# A Helical Minibinder Against a STAS/SEC14 Domain-Containing Protein

The starting design is a 71-residue minibinder that lays two helices, joined by a loop, against a STAS/SEC14 domain-containing protein from the Terrabacteria group. All structures and binding outcomes here are computed, and no experiment backs them.

Target sequence: MIVKSPGGSIFPYHYKGGEIHCLKYGSFHSNSESLFSLMKAEEAFILGQPRRLAIWVDFYETQLTREVMLEFAANLTRLQSHIRKLAIVGNYGNIHRLHRYLRKQDPLFMMPIQYYGDPEEAKTWLVTG

Starting binder sequence: LEKEIKDLKDAIQLYKEIQDDIIDVRNDLRNGKSEDPRADRKFLRHLFVERPSTYIRIQRSIRRVKRKINQ

Folding the sequences together gives this model.
């Protein structure tokens, strides 16, 4: 059954024989309050799913301050048992800043995390093996 | 007006965080603590572009606040 997530993503999204959940956290610019509201809603949606998800996260054109990265890291910690693979997509500065931030938090996330500028590469990785 | 002031505060905060990022990346490179020095040097070059760009954004935000006050 196909539904829309709180962020408006078609769920499940079918890509090359696999299923992906897409988190549309892009284009928030400096509007962190709206982003945090969406993160909370998507968290509830993901926790309601009966299986671990391959997740695609868009951070293009969203300002990744330390406050935003802190909230996202906390959100991932709460969600990690429901995430099989996580691909993060965004502007170069965003993905590298976030990569450094998550590595320095030194969380032993239960799932692999990869960083991409190209959403097609991210989706390919999510559905591969 | 409140939106324009918030936008300005957010841009200033980003500028401060870019400056902190520059210091942090330089320290990691200098102290041999970088997990990927090639990627970190590339990131540092990016930050040197992002910093003046964010400064310009701050100046534009100041002008928007001033225009709203004068309405």

The early part of binder helix 1, including Leu14 and Glu17, runs past a target loop spanning Gln63 to Thr65. Further along, the binder's Asp21, Asp24 and Asp28 face a positively charged target surface made of Arg66, Arg97, Arg100 and Lys104, while Glu35 in the binder's loop reaches target Arg103. From helix 2, Phe43 settles among the target's Tyr92, Gly93, His96, Arg97 and Arg100, flanked by salt bridges from binder Asp40 and Glu50.

Each trial alters the working design, meaning the best design so far, and is compared with it.

## Helix 1 beside the target loop

Trial 1 puts glutamine in place of Glu17 and alanine in place of Pro52. The predicted effect of the pair on binding is a gain. Glu17 rests against target Thr65 and Arg66 and hydrogen bonds to the Arg66 backbone. Gln17 stays against Thr65 but bonds to the backbone of target Leu64, plausibly because an amide can donate a hydrogen bond where a carboxylate cannot. Elsewhere, binder Lys6, Asp40 and Arg57 lose hydrogen bonds to target Ser30, His96 and Gln63, respectively.

Position 52 makes no lasting contact with the target either way, though removing a proline may steady helix 2. Neither replacement can be credited alone, and both enter the working design.

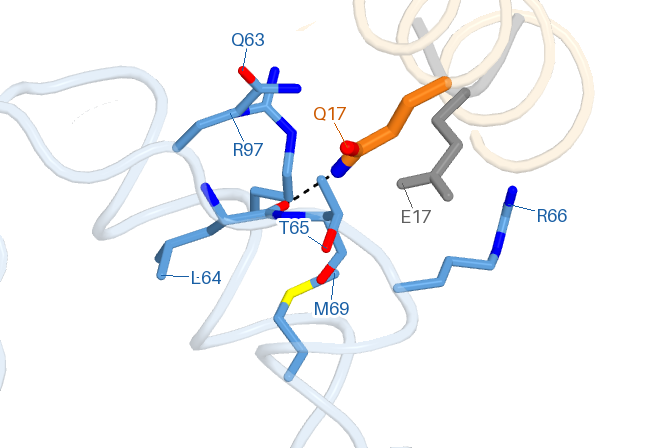
Glutamine (orange) in place of Glu17 (gray), with target residues including Leu64, Thr65 and Arg66 in blue. The close-ups each come from a single predicted structure, whose polar contacts are dashed; only those that persist from model to model count as bonds in the text.

## The charged surface

Trial 2 puts arginine in place of Asp24. With this replacement, predicted affinity falls steeply. Asp24 forms salt bridges with target Arg100 and Lys104, whereas the variant cannot be placed on the target with any certainty. The likely cause is repulsion, since a positive side chain now faces positive partners. Asp24 stays.

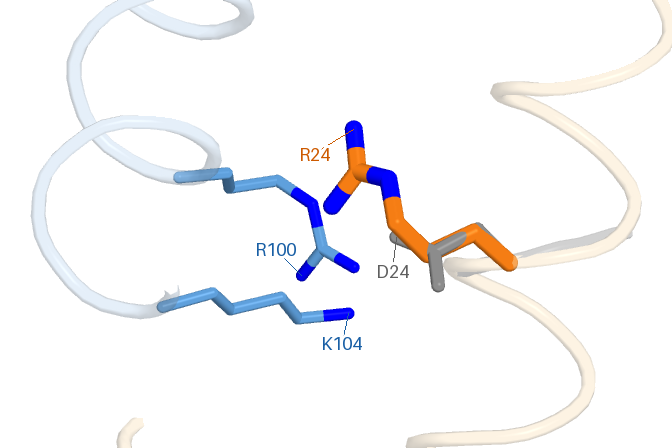
Arginine in place of Asp24, overlaid on the earlier design's pose beside target Arg100 and Lys104.

Trial 3 sets glutamine in place of Glu35, in the binder's loop. What this does to modelled binding is essentially nothing. The salt bridge to target Arg103 gives way to a hydrogen bond and packing with the same arginine. A charge appears dispensable here, and the working design is unchanged.

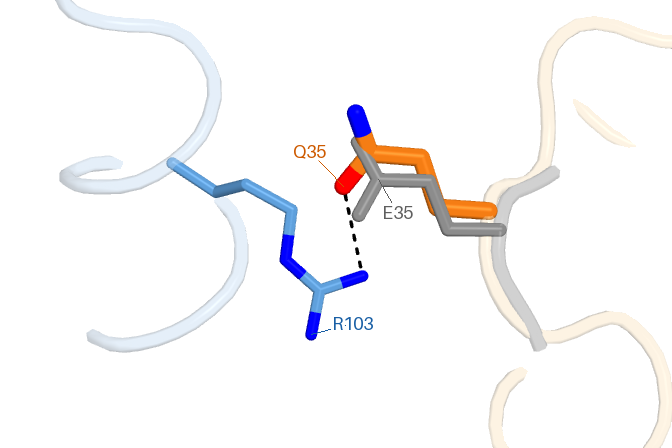
Glutamine in place of Glu35, near target Arg103.

In trial 4, glutamate in place of Asp24 is predicted to preserve affinity. The longer acid keeps the salt bridge to target Lys104 and exchanges target Arg100 for Arg66. Taken with trial 2, this suggests that charge matters more than exact reach where several basic partners lie close by. Aspartate is retained.

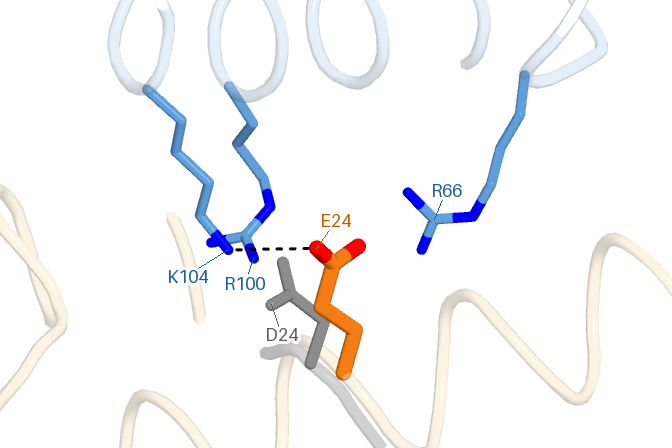
Glutamate in place of Asp24, with target Arg66, Arg100 and Lys104.

## Nonpolar positions along the helices

Trial 5 puts tryptophan in place of Ile18. Of the working design and this variant, the better predicted binder is the working design. Ile18 only grazes target Arg97, and the indole ring lies against it. However, binder Glu50 loses its salt bridge to that arginine, and Gln17 loses its bond to the target's Leu64 backbone. The added packing seems not to repay the polar contacts it disturbs.

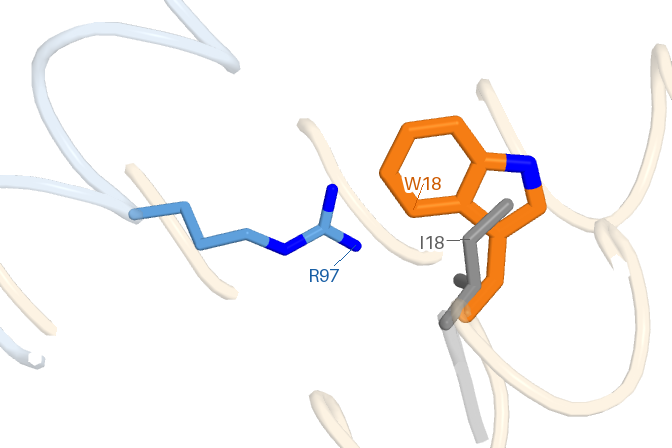
Tryptophan in place of Ile18, beside target Arg97.

For trial 6, leucine in place of Ile69, the computed verdict is no change. Neither side chain engages the target from this far end of helix 2, and the two are chemically similar. Isoleucine stays.

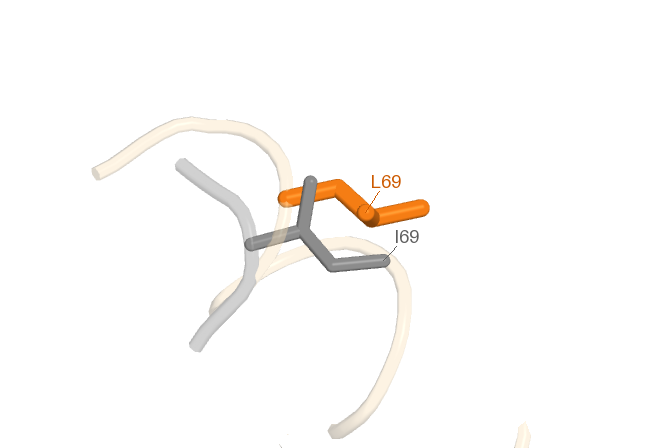
Leucine in place of Ile69, with no target residue near enough to draw.

In trial 7, where phenylalanine stands in place of Leu14 on helix 1, predicted affinity climbs. Both side chains lean on target Gln63, and binder Arg57 now regains its hydrogen bond to that residue. The flat ring may offer the glutamine a broader surface and help position it for Arg57. Phe14 joins the working design.

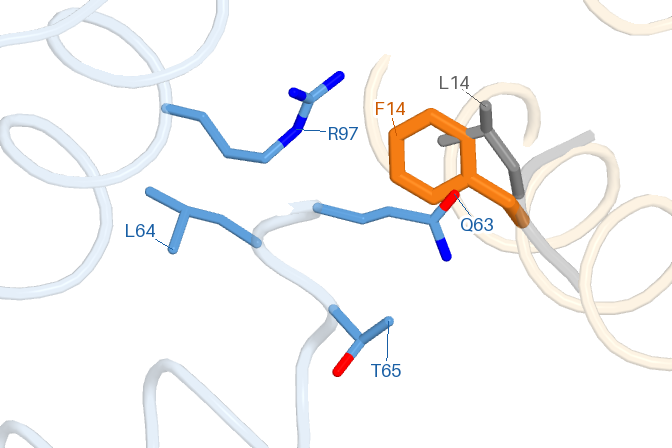
Phenylalanine in place of Leu14, with target Gln63, Leu64, Thr65 and Arg97.

Trial 8 sets tyrosine in place of Val25. Its effect on modelled binding is to reduce it. Like valine, tyrosine touches target Arg100, and it adds a hydrogen bond to target His96. Yet binder Asp24 loses its salt bridges to Arg100 and Lys104, and binder Asp40 loses its own to Arg100. The large ring probably crowds this charged network, and valine is kept.

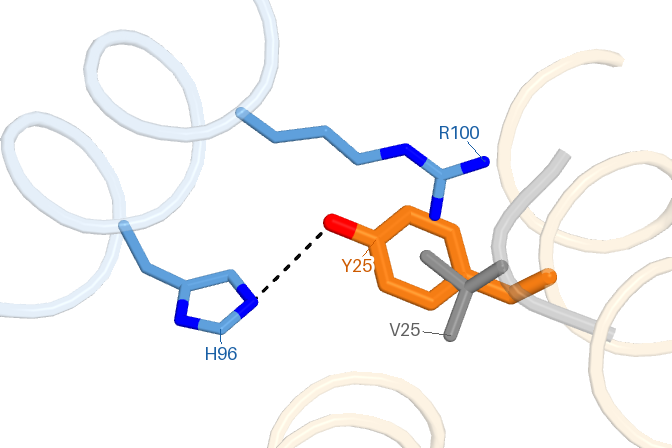
Tyrosine in place of Val25, with target His96 and Arg100.

## The margins of the interface

In trial 9, isoleucine in place of Ala39 on helix 2 is expected to leave affinity as it is. In the working design, alanine just brushes target Tyr92. Isoleucine brushes both Tyr92 and His96, apparently burying too little surface to matter, and is not carried forward.

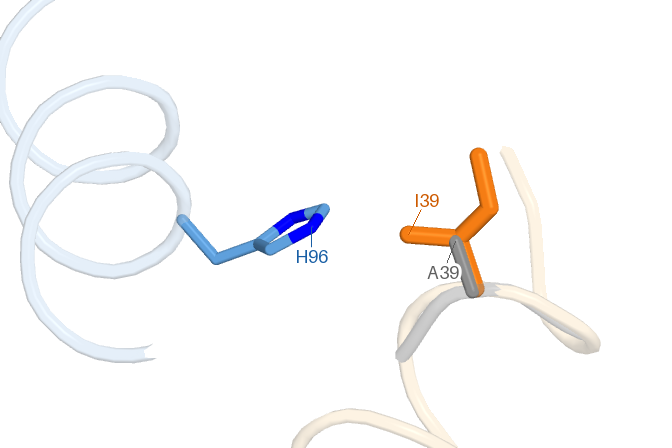
Isoleucine in place of Ala39, near target His96.

Trial 10 puts glutamate in place of Lys3. Between this variant and the working design, neither is predicted to bind better. This position near the start of helix 1 has no stable target contact with either residue, so extra negative charge seems to bring nothing away from the basic surface. Lysine remains.

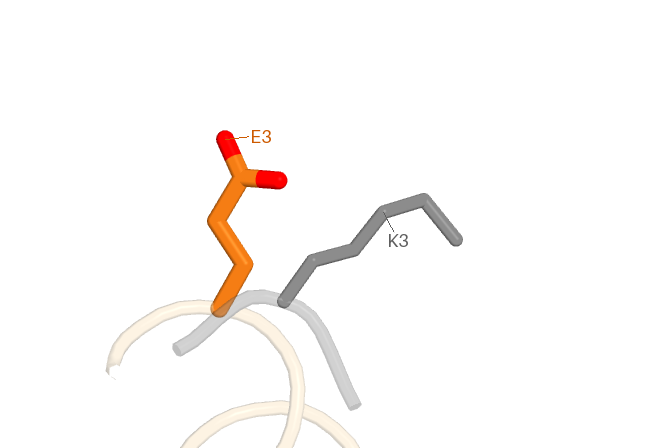
Glutamate in place of Lys3, with no target residue close enough to show.

## Around the target's arginines

Trial 11 combines serine in place of Gln17 with glutamine in place of Asp28. The prediction for binding is a large loss. In the current working design, Gln17 hydrogen bonds to the backbone of target Leu64 and Arg66 and lies against Thr65 and Arg66, all of which the short serine scarcely reaches. Gln28 offers a hydrogen bond to target Arg100 where aspartate has salt bridges to Arg100 and Lys104. Target Arg66 also switches its salt bridge from binder Asp20 to Asp21. Either replacement could be costly, and their shares cannot be separated. Both are dropped.

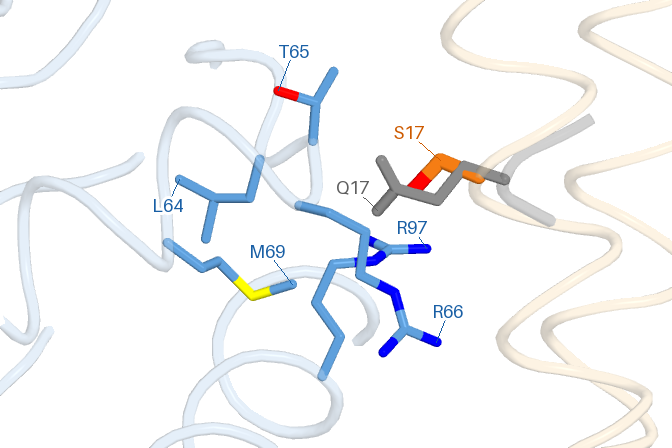
Serine in place of Gln17, with target residues including Leu64, Thr65 and Arg66.

In trial 12, with tyrosine in place of Ile18, computed affinity declines. Tyrosine makes only glancing contact with target Arg97, as isoleucine does, but its neighbors rearrange. Binder Gln17 and Asp21 gain packing against Arg97, and Asp40 gains a hydrogen bond to target His96. Meanwhile Gln17 loses hold of target Thr65 and the Arg66 backbone, and binder Asp20 loses its salt bridge to Arg66. Both aromatic rings tried here unsettle Gln17, which may be why the smaller Ile18 fares better and stays.

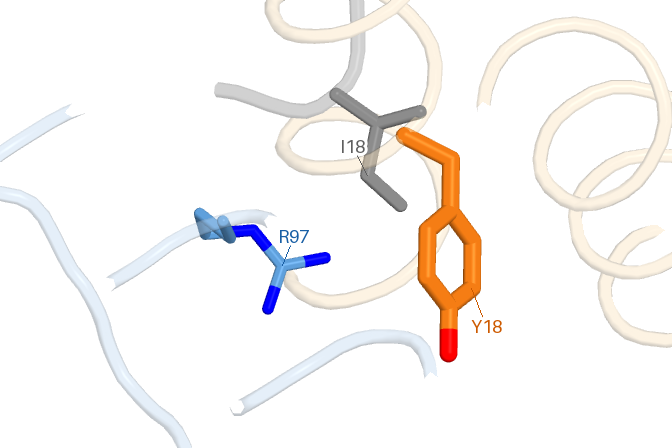
Tyrosine in place of Ile18, beside target Arg97.

Trial 13 sets tyrosine in place of Gln17. What this does to predicted binding is weaken it. The ring still covers target Thr65 and Arg66 and finds a hydrogen bond to target Glu67. Gone, however, are glutamine's bonds to the Leu64 and Arg66 backbone, along with binder Asp20's salt bridge to Arg66. Filling the space appears to be no substitute for pairing with the backbone, and Gln17 is kept.

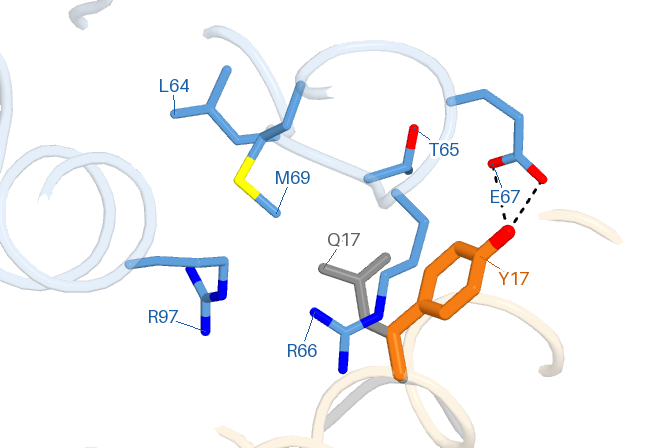
Tyrosine in place of Gln17, with target residues including Thr65, Arg66 and Glu67.

In trial 14, glycine in place of Glu35 is predicted to maintain affinity. Removing the side chain abolishes the salt bridge and leaves little contact with target Arg103. As in trial 3, this bridge seems to contribute little, perhaps because it forms from a flexible, water-exposed loop. The working design keeps Glu35.

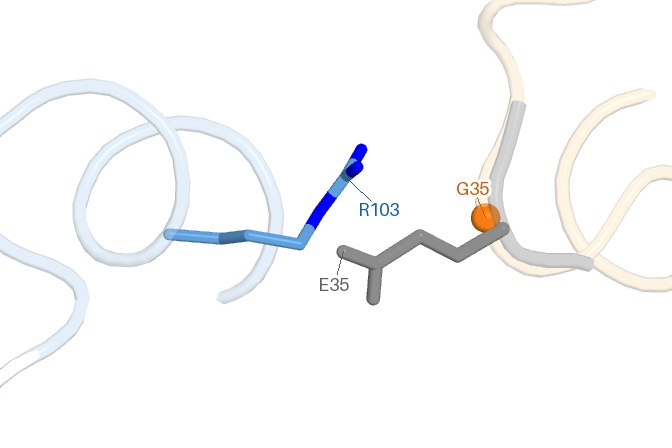
Glycine in place of Glu35, near target Arg103.

Trial 15 puts glutamate in place of Asp20 on helix 1. Neither the variant nor the working design comes out ahead in modelled binding. Either acid pairs with target Arg66, and an added bridge from binder Asp21 to that arginine brings no evident benefit. Asp20 stays.

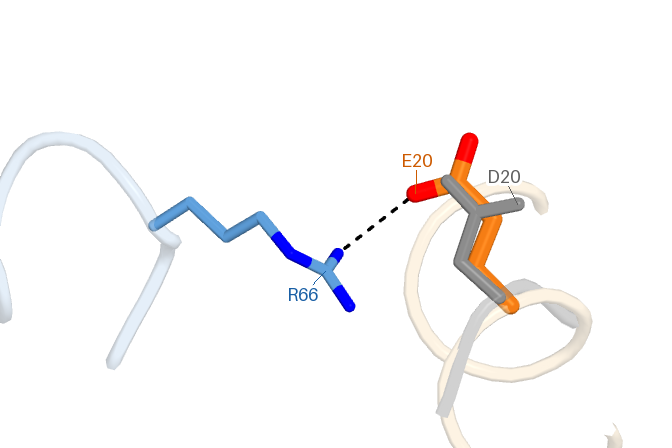
Glutamate in place of Asp20, beside target Arg66.

For trial 16, glutamate in place of Asp21, the predicted result is a gain in binding. Glutamate keeps aspartate's salt bridge to target Arg97 and also lies against that residue, probably thanks to its extra methylene group. Binder Phe14 gains packing with target Thr65, as does Asp24 with target Lys104, and the Ala39 backbone hydrogen bonds to target Tyr92, although binder His46 loses touch with that tyrosine. Together these changes suggest a closer overall fit. Glu21 is carried forward.

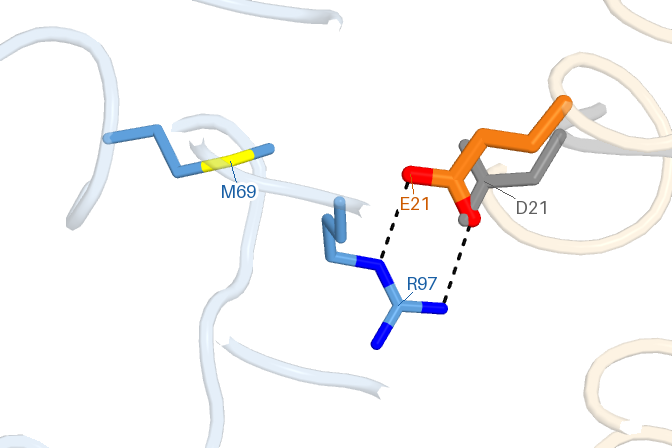
Glutamate in place of Asp21, with target Met69 and Arg97.

## The interface as a whole

The best design of the series is the trial 16 variant, which differs from the start by Phe14, Gln17, Glu21 and Ala52. It is predicted to bind far better than the starting design, and its interface is modelled with confidence.

Its sequence: LEKEIKDLKDAIQFYKQIQDEIIDVRNDLRNGKSEDPRADRKFLRHLFVERASTYIRIQRSIRRVKRKINQ

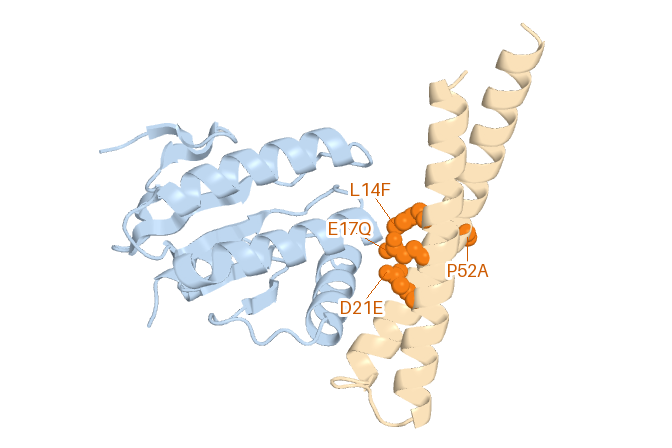
The whole final complex, with the target pale blue, the binder pale orange and side chains that differ from the start as orange spheres.

The predictions favor a binder that meets this target's basic surface with acids: position 20 toward Arg66, positions 21 and 50 toward Arg97, positions 24 and 28 toward Arg100 and Lys104, and position 40 toward Arg100. Either acid serves at 20 and 24, while glutamate is preferred at 21. Beside the target loop, they favor an aromatic ring at binder position 14 and a glutamine at 17 that can bond to the backbone. Phe43 supplies the main packing from helix 2, though no trial tests it.

Binder positions 3, 35, 39 and 69 tolerate the replacements tried. The predictions argue against a positive charge at 24, against shortening residue 17 while neutralizing 28, and against bulky aromatics at 17, 18 or 25, where new contacts come at the expense of existing hydrogen bonds and salt bridges.